# Mutating a minibinder against a MarR family regulator

The target, a MarR family DNA-binding transcriptional regulator from Corynebacterium: MLLKRVRGARITRQLDLTFNESLVLSTIRDNPGITSGDIAEHLQSDKSTISRQLATLHTRGYVDKRKRDGNHRINDLALTSAGARALEQADDTWIRLTEAQLEGWTQREKDDFLALLRKFNAPR

The starting 68-residue minibinder: SKEKELIKKAGRILIAILAMAANELAKAIASGDPKRLKKASKQLKLATDNLERFLKDPKKYVEEKKKQ

The predicted pose of the binder on its target:
Amino acid sequence: MLLKRVRGARITRQLDLTFNESLVLSTIRDNPGITSGDIAEHLQSDKSTISRQLATLHTRGYVDKRKRDGNHRINDLALTSAGARALEQADDTWIRLTEAQLEGWTQREKDDFLALLRKFNAPR
Amino acid sequence: SKEKELIKKAGRILIAILAMAANELAKAIASGDPKRLKKASKQLKLATDNLERFLKDPKKYVEEKKKQ
Repeated sequence: MLLKRVRGARITRQLDLTFNESLVLSTIRDNPGITSGDIAEHLQSDKSTISRQLATLHTRGYVDKRKRDGNHRINDLALTSAGARALEQADDTWIRLTEAQLEGWTQREKDDFLALLRKFNAPR
Repeated sequence: SKEKELIKKAGRILIAILAMAANELAKAIASGDPKRLKKASKQLKLATDNLERFLKDPKKYVEEKKKQ
């Protein structure tokens, strides 16, 4: 999901991937040979949602089900060159938008934000 | 160096993911949808844990990602 939805073809085109789609692609990039089930666990999402997202990404030409030595397994996933490029563009966009949002923050404010998130995430 | 650039990029990506997870949590709270809130909370915890692991030892974090 996007941090901010902005009208304008330029911003929309730069975000060809939804936030959740970019998380799926980055998980595959960071974990070569990962299975769809492992992605669901890694991203704390249900398997049917991940399976649907993978089917969409495969149709768009961003994900292959195997790339290594011709020994195909239904769960072996890799990014295509197009998928890697789309993810790079998405990452650069997310970084730019986030850094613009944080530009007026002091280092103390950034540290405090993380501390509050730790408190929120702590058991009880 | 190539390692230095990988470490920098990893940190910037982790911060961006954390910010987007925090925004999704805020929207989930406003929506009142329990399923959305539960998913957003889990994604925020994952993003926070990953950033903290990176901050503790950025080189180790990047090395461990290569092995996965």

The target site is mostly helical, with hydrophobic residues such as Phe19, Trp94, Ile95, Leu117 and Phe120 alongside polar and charged ones. The binder engages it mainly through helices 1 and 2.

Nothing is measured in a lab: all structures and outcomes are computed. Each variant is compared with the parent sequence, the best design so far. Mutations always refer to the binder.

## L25M/K27E

Problem: What do L25M and K27E do in helix 1?

Solution: Predicted affinity is about unchanged. Methionine keeps leucine's hydrophobic contact with target Phe120. Glutamate loses lysine's contact with target Met1, which appears dispensable.

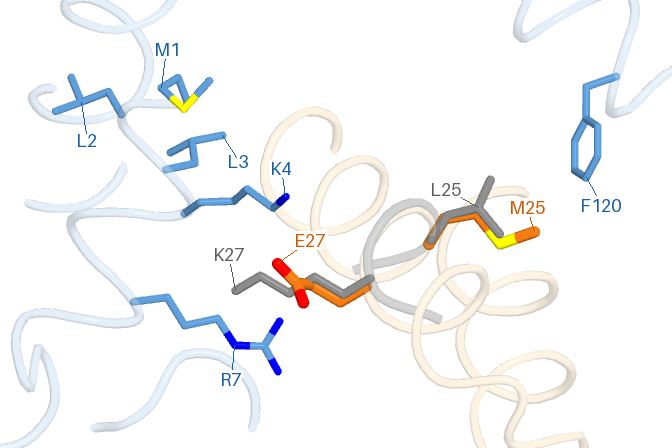
L25M/K27E with target Met1 and Phe120; close-ups show old side chains gray, new ones orange and target residues blue. Dashes in these pictures mark polar contacts in a single prediction; the text counts only contacts that most of the models share.

## A21R

Problem: How does A21R, in helix 1, fare?

Solution: It outperforms in silico and enters the parent sequence. Alanine only grazes target Phe19, whereas arginine reaches target Asn20 and hydrogen-bonds to it, a plausible source of the gain. Elsewhere, binder Lys39 gains a salt bridge to target Asp46, while some helix 1 packing is lost.

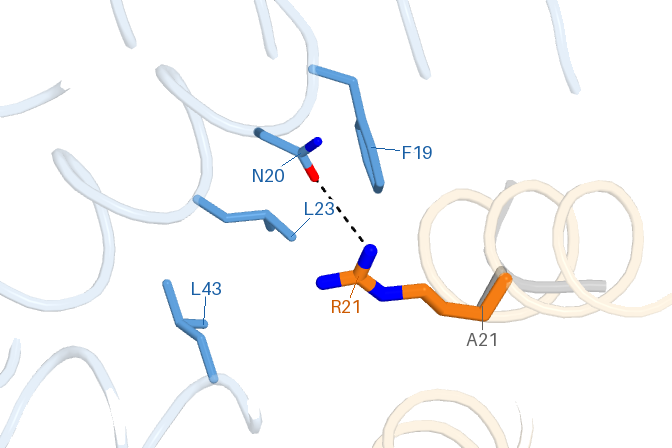
A21R with target Phe19 and Asn20.

## I17Y

Problem: What follows from I17Y in helix 1?

Solution: The variant ties in silico and is not kept. Tyrosine retains isoleucine's packing against target Phe19 and Leu23 and adds a hydrogen bond to target Asp91. Losses elsewhere, including binder Lys39's salt bridge, may offset this.

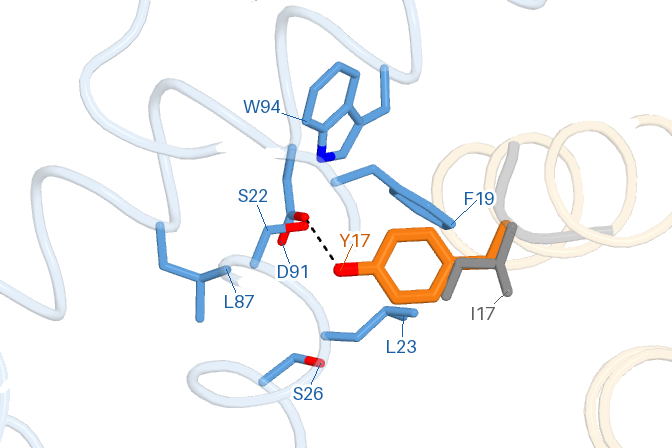
I17Y with target Phe19, Leu23 and Asp91.

## Q43K

Problem: How does helix 2 respond to Q43K?

Solution: Predicted affinity is far lower. Glutamine hydrogen-bonds to the backbone of target Leu43 and Gln44; with lysine, the complex cannot be modelled reliably. An amide can both donate and accept hydrogen bonds, so a charged amine is probably a poor substitute.

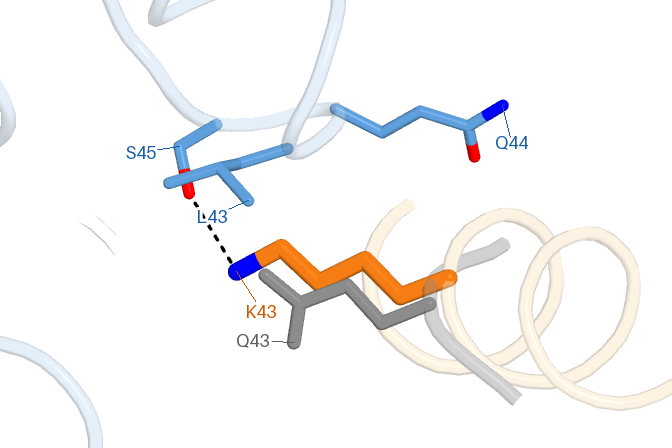
Q43K with target Leu43, Gln44 and Ser45.

## E52D

Problem: What is the effect of E52D in helix 2?

Solution: It is computed to be favorable and is carried forward. Both acids form a salt bridge with target Arg118, and binder Ala22 now packs against target Leu117. The shorter aspartate may let the binder settle closer.

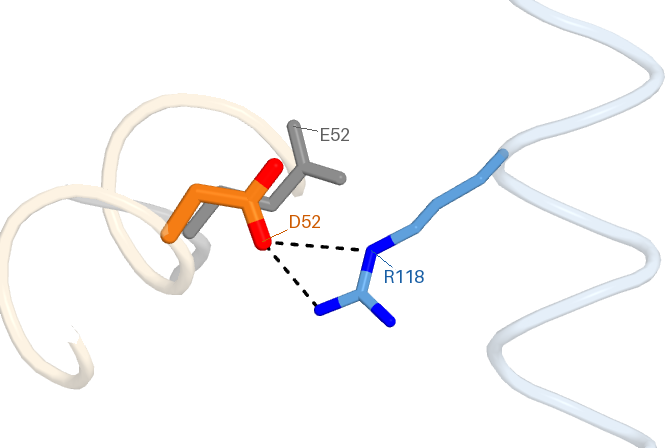
E52D with target Arg118.

## Q43L/R53K

Problem: How do Q43L and R53K, both in helix 2, fare?

Solution: They underperform badly in silico. Leucine touches target Leu43 but cannot make glutamine's hydrogen bonds to the target backbone. Position 53 has no stable contact either way, so Q43L is the likelier cause, consistent with Q43K.

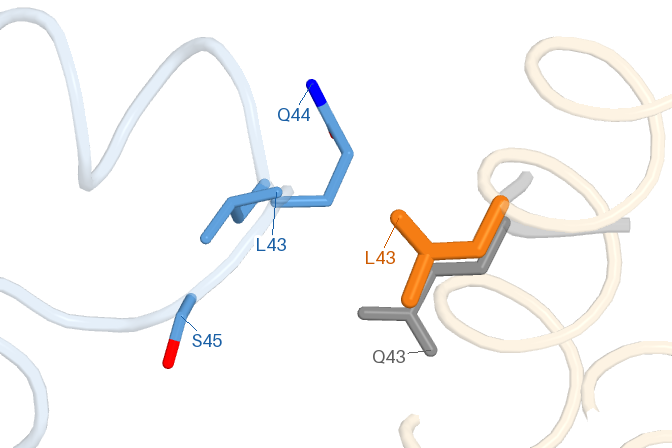
Q43L with target Leu43 and Gln44.

## I15V

Problem: Does I15V, in helix 1, matter?

Solution: It is computed to be neutral. Both side chains only brush target Thr98 and Leu102, so removing one carbon presumably costs little.

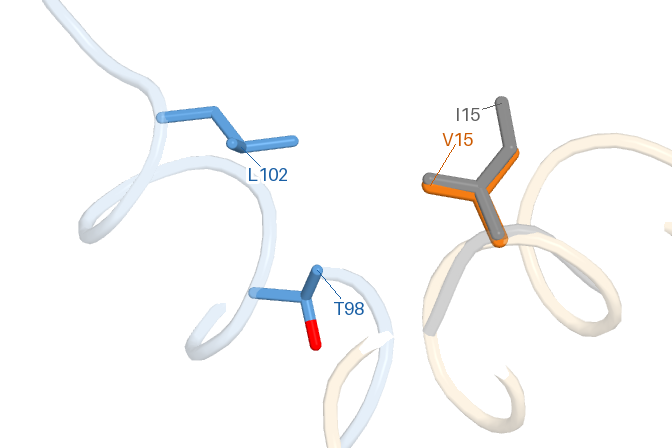
I15V with target Thr98 and Leu102.

## Q68W

Problem: What does Q68W do at the C-terminus?

Solution: Predicted affinity stays level. Glutamine rests against target Asp30 and Pro32, while tryptophan finds no lasting contact, suggesting that this end contributes little.

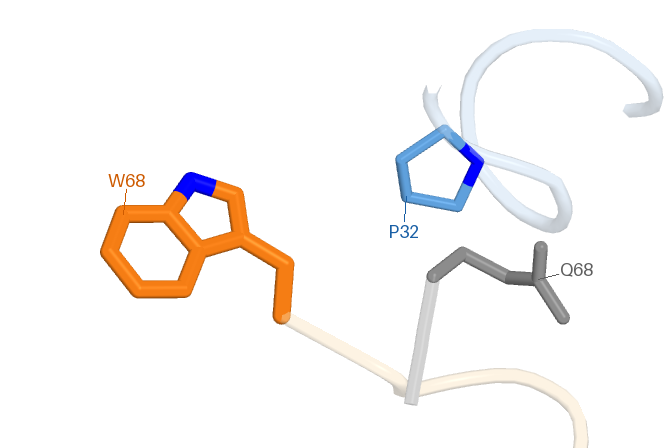
Q68W with target Pro32, the old binder overlaid on the new pose.

## L25R/K45Y

Problem: What comes of L25R in helix 1 with K45Y in helix 2?

Solution: The pair is computed to be highly unfavorable, and no trustworthy pose emerges. In the parent sequence, Leu25 packs against target Phe120 and Lys45 grazes target Asn121. Putting a charge into a hydrophobic contact is a plausible cause, though tyrosine may contribute.

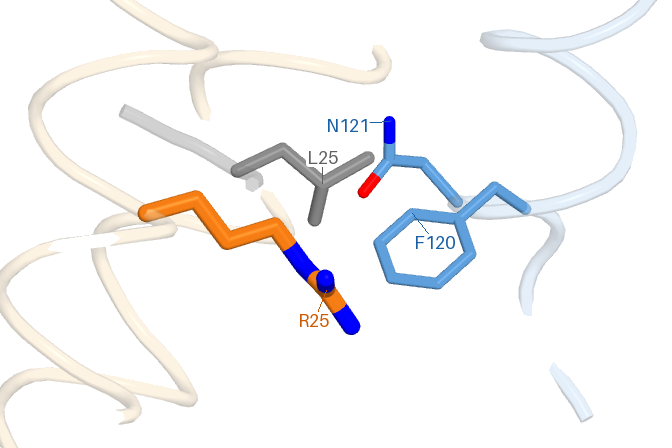
L25R with target Phe120 and Asn121.

## R12E/A22S

Problem: How does helix 1 take R12E and A22S?

Solution: Predicted affinity is much lower, with the binder's placement uncertain. Arginine had packed against target Ile95 and paired with target Glu99, which glutamate should repel. Serine brings a hydroxyl to where alanine met target Phe113 and Leu117. Either could be responsible.

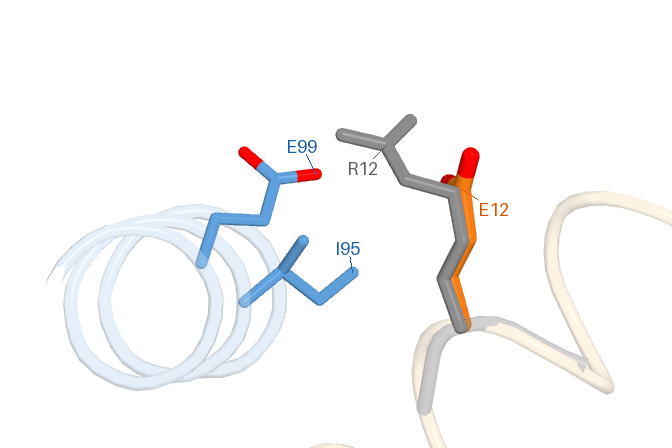
R12E with target Ile95 and Glu99.

## I17Q/K65Q

Problem: What about I17Q in helix 1 with K65Q in helix 3?

Solution: This variant underperforms in silico. Gln17 gives up isoleucine's packing against target Phe19 and Leu23 and merely grazes target Ser26. Gln65 still touches target Asp30 but lacks the charge for lysine's salt bridge. The two losses cannot be weighed separately.

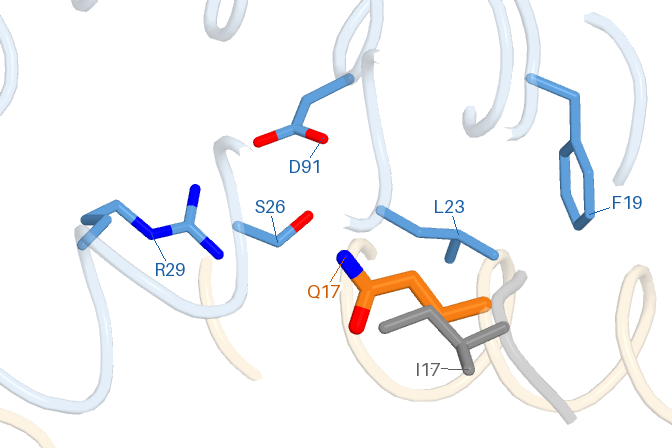
I17Q with target Phe19, Leu23 and Ser26.

## R12H/Q68T

Problem: What happens with R12H in helix 1 and C-terminal Q68T?

Solution: Predicted affinity is far lower, and no dependable pose is found. Histidine, shorter and mostly neutral, is unlikely to keep arginine's salt bridge with target Glu99. Since Q68W shed its contacts with target Asp30 and Pro32 harmlessly, R12H is the stronger suspect.

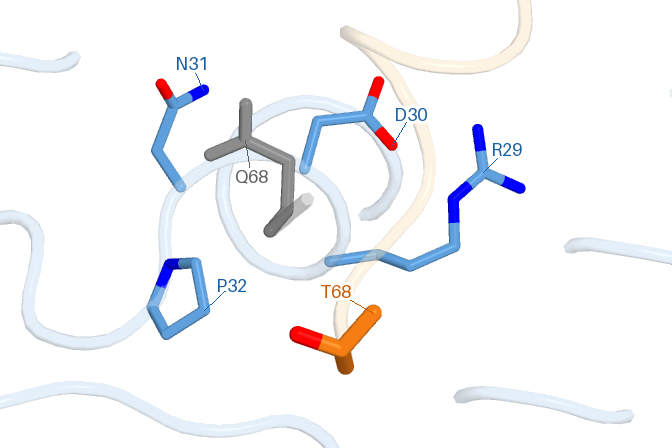
Q68T with target Asp30 and Pro32, the variant overlaid on the earlier design's pose.

## I17Y/A19V

Problem: How do I17Y and A19V fare together in helix 1?

Solution: Predicted affinity is higher, and both join the parent sequence. Tyrosine keeps the contacts with target Phe19 and Leu23, adds target Trp94 and hydrogen-bonds to target Asp91. Valine packs against target Thr98, which alanine hardly reached. I17Y alone was neutral in an earlier background, hinting that valine or the combination matters.

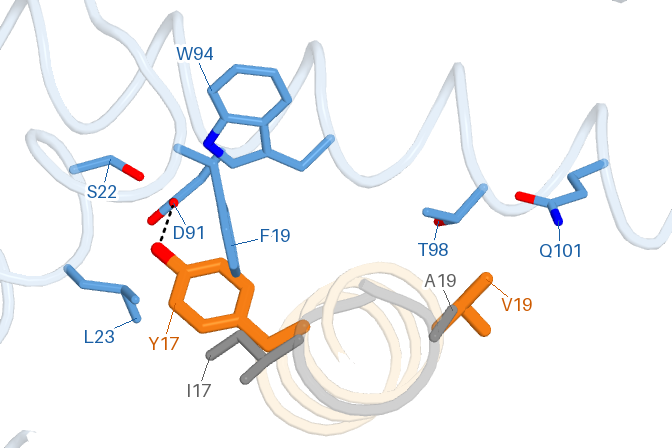
I17Y/A19V with target Asp91, Trp94 and Thr98.

## T48I

Problem: What does T48I change in helix 2?

Solution: It performs about equally in silico. Threonine's hydrogen bond to target Asn121 gives way to packing against target Leu117, Arg118 and Asn121, apparently an even trade. Threonine stays.

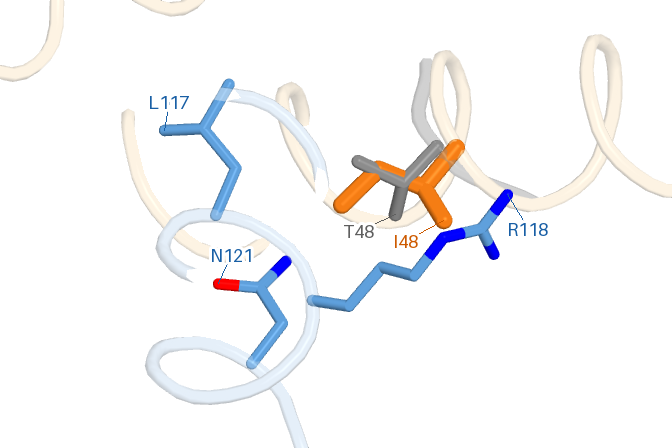
T48I with target Leu117, Arg118 and Asn121.

## L18V/L46V

Problem: What results from L18V in helix 1 with L46V in helix 2?

Solution: The pair is computed to be favorable and is carried forward. Position 18 loosens its contact with target Leu117, and position 46 still only skims target His42, so their own contacts do not explain the gain. Smaller side chains may let others settle: binder Arg21 hydrogen-bonds to target Asn20, and binder Gln43 to the backbone of target Gln44.

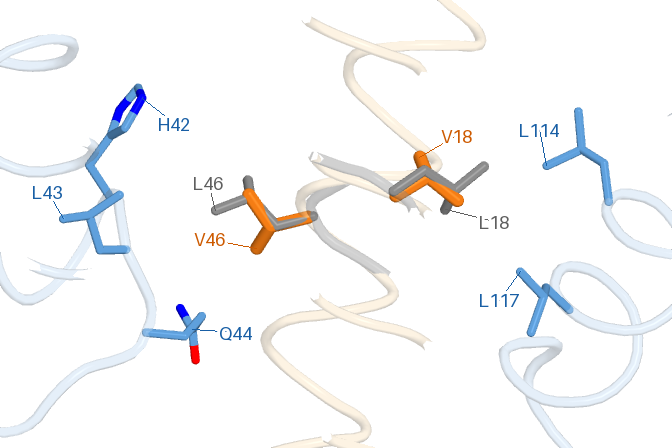
L18V/L46V with target His42 and Leu117.

## L25K

Problem: How does L25K, in helix 1, compare?

Solution: It underperforms by a wide margin in silico. Lysine still contacts target Phe120 and adds a hydrogen bond to target Asn121, but binder Lys45 and Thr48 lose their hold on that asparagine. Together with L25M and L25R, this suggests the position needs an uncharged, hydrophobic side chain.

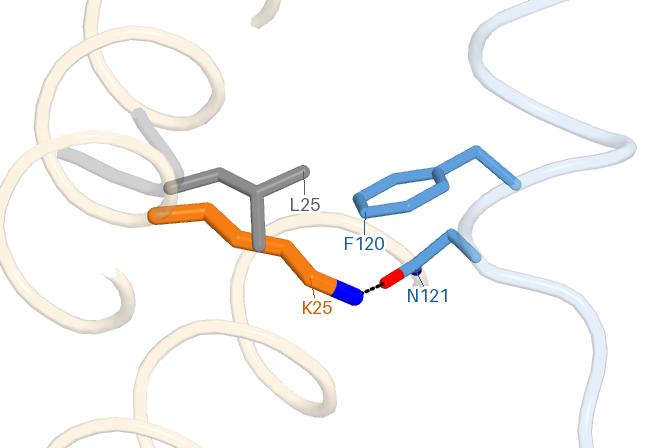
L25K with target Phe120 and Asn121.

## M20L

Problem: What is the effect of M20L in helix 1?

Solution: Predicted affinity is lower. Both residues pack against target Phe19, Trp94 and Thr98, so the contacts offer no explanation. Flexible, unbranched methionine may simply fit better.

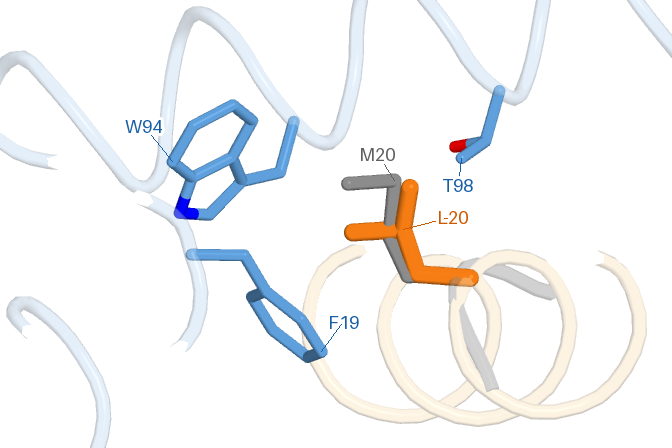
M20L with target Phe19, Trp94 and Thr98.

## I13F/K45N

Problem: What follows from I13F in helix 1 with K45N in helix 2?

Solution: They are computed to be strongly unfavorable. Phenylalanine keeps isoleucine's contacts with target Asp91 and Ile95, and asparagine adds a hydrogen bond to target Asn121, which lysine only touched. However, binder Tyr17 loses target Asp91, and binder Ala16 loses target Trp94. The larger ring may crowd its neighbors, though neither mutation is tested alone.

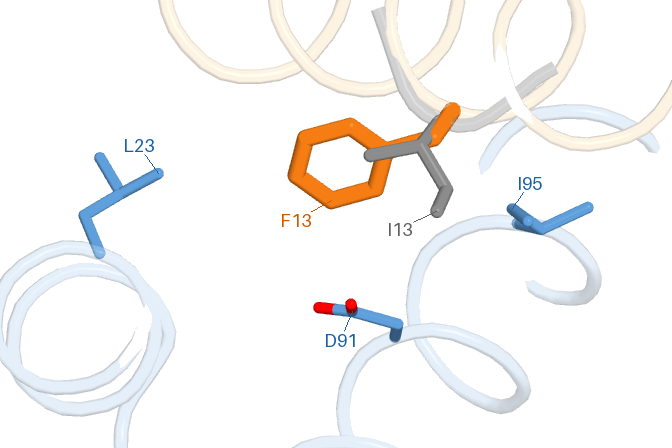
I13F with target Asp91 and Ile95.

## K42T/L55D

Problem: How do K42T and L55D fare in helix 2?

Solution: The variant underperforms in silico. Position 42 still packs against target Gln44, and position 55 remains at the fringe of target Arg118, so the contacts leave this unexplained. Threonine and aspartate both favor helices less than the residues they replace, which might matter.

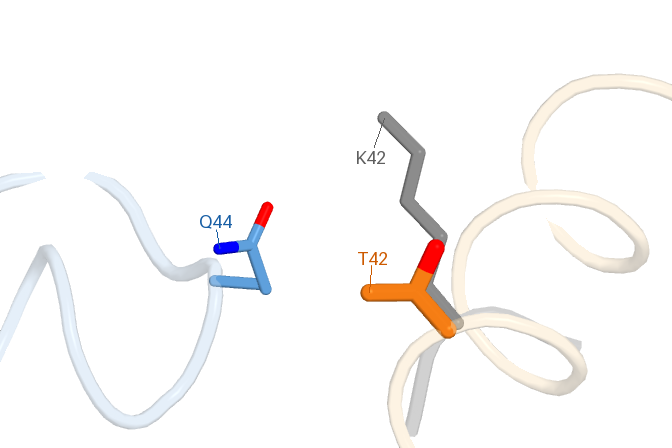
K42T with target Gln44.

## The final design

The best design carries I17Y/L18V/A19V/A21R/L46V/E52D. It far outperforms the start in silico, and its interface is predicted with confidence.

Its sequence: SKEKELIKKAGRILIAYVVMRANELAKAIASGDPKRLKKASKQLKVATDNLDRFLKDPKKYVEEKKKQ

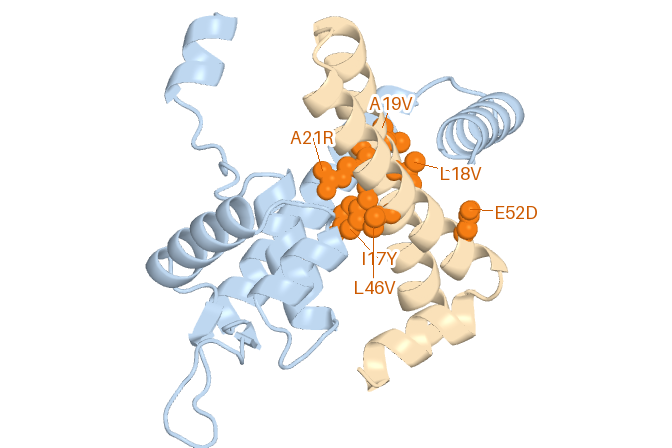
The final complex, target pale blue and binder pale orange, with side chains that differ from the start as orange spheres.

## What this target wants

The predictions favor a hydrophobic helix 1 face. Binder Ile13, Ala16, Tyr17, Val19 and Met20 together cover target Phe19, Leu23, Trp94, Ile95 and Thr98. Binder Ala22 meets target Phe113 and Leu117, while leucine or methionine at position 25 suits target Phe120.

Around this face they favor matched polar partners: binder Arg12 for target Glu99, Arg21 for target Asn20, the short acid Asp52 for target Arg118, and Gln43 for the backbone of target Leu43 and Gln44.

They argue against a positive charge at position 25, replacing Gln43 and leucine at position 20. Less certainly, since these changes came in pairs, they disfavor losing Arg12, enlarging Ile13 and glutamine at position 17. Positions 15, 27, 48 and 68 tolerate some change. An added hydrogen bond is no guarantee of higher predicted affinity, especially when neighboring contacts are lost.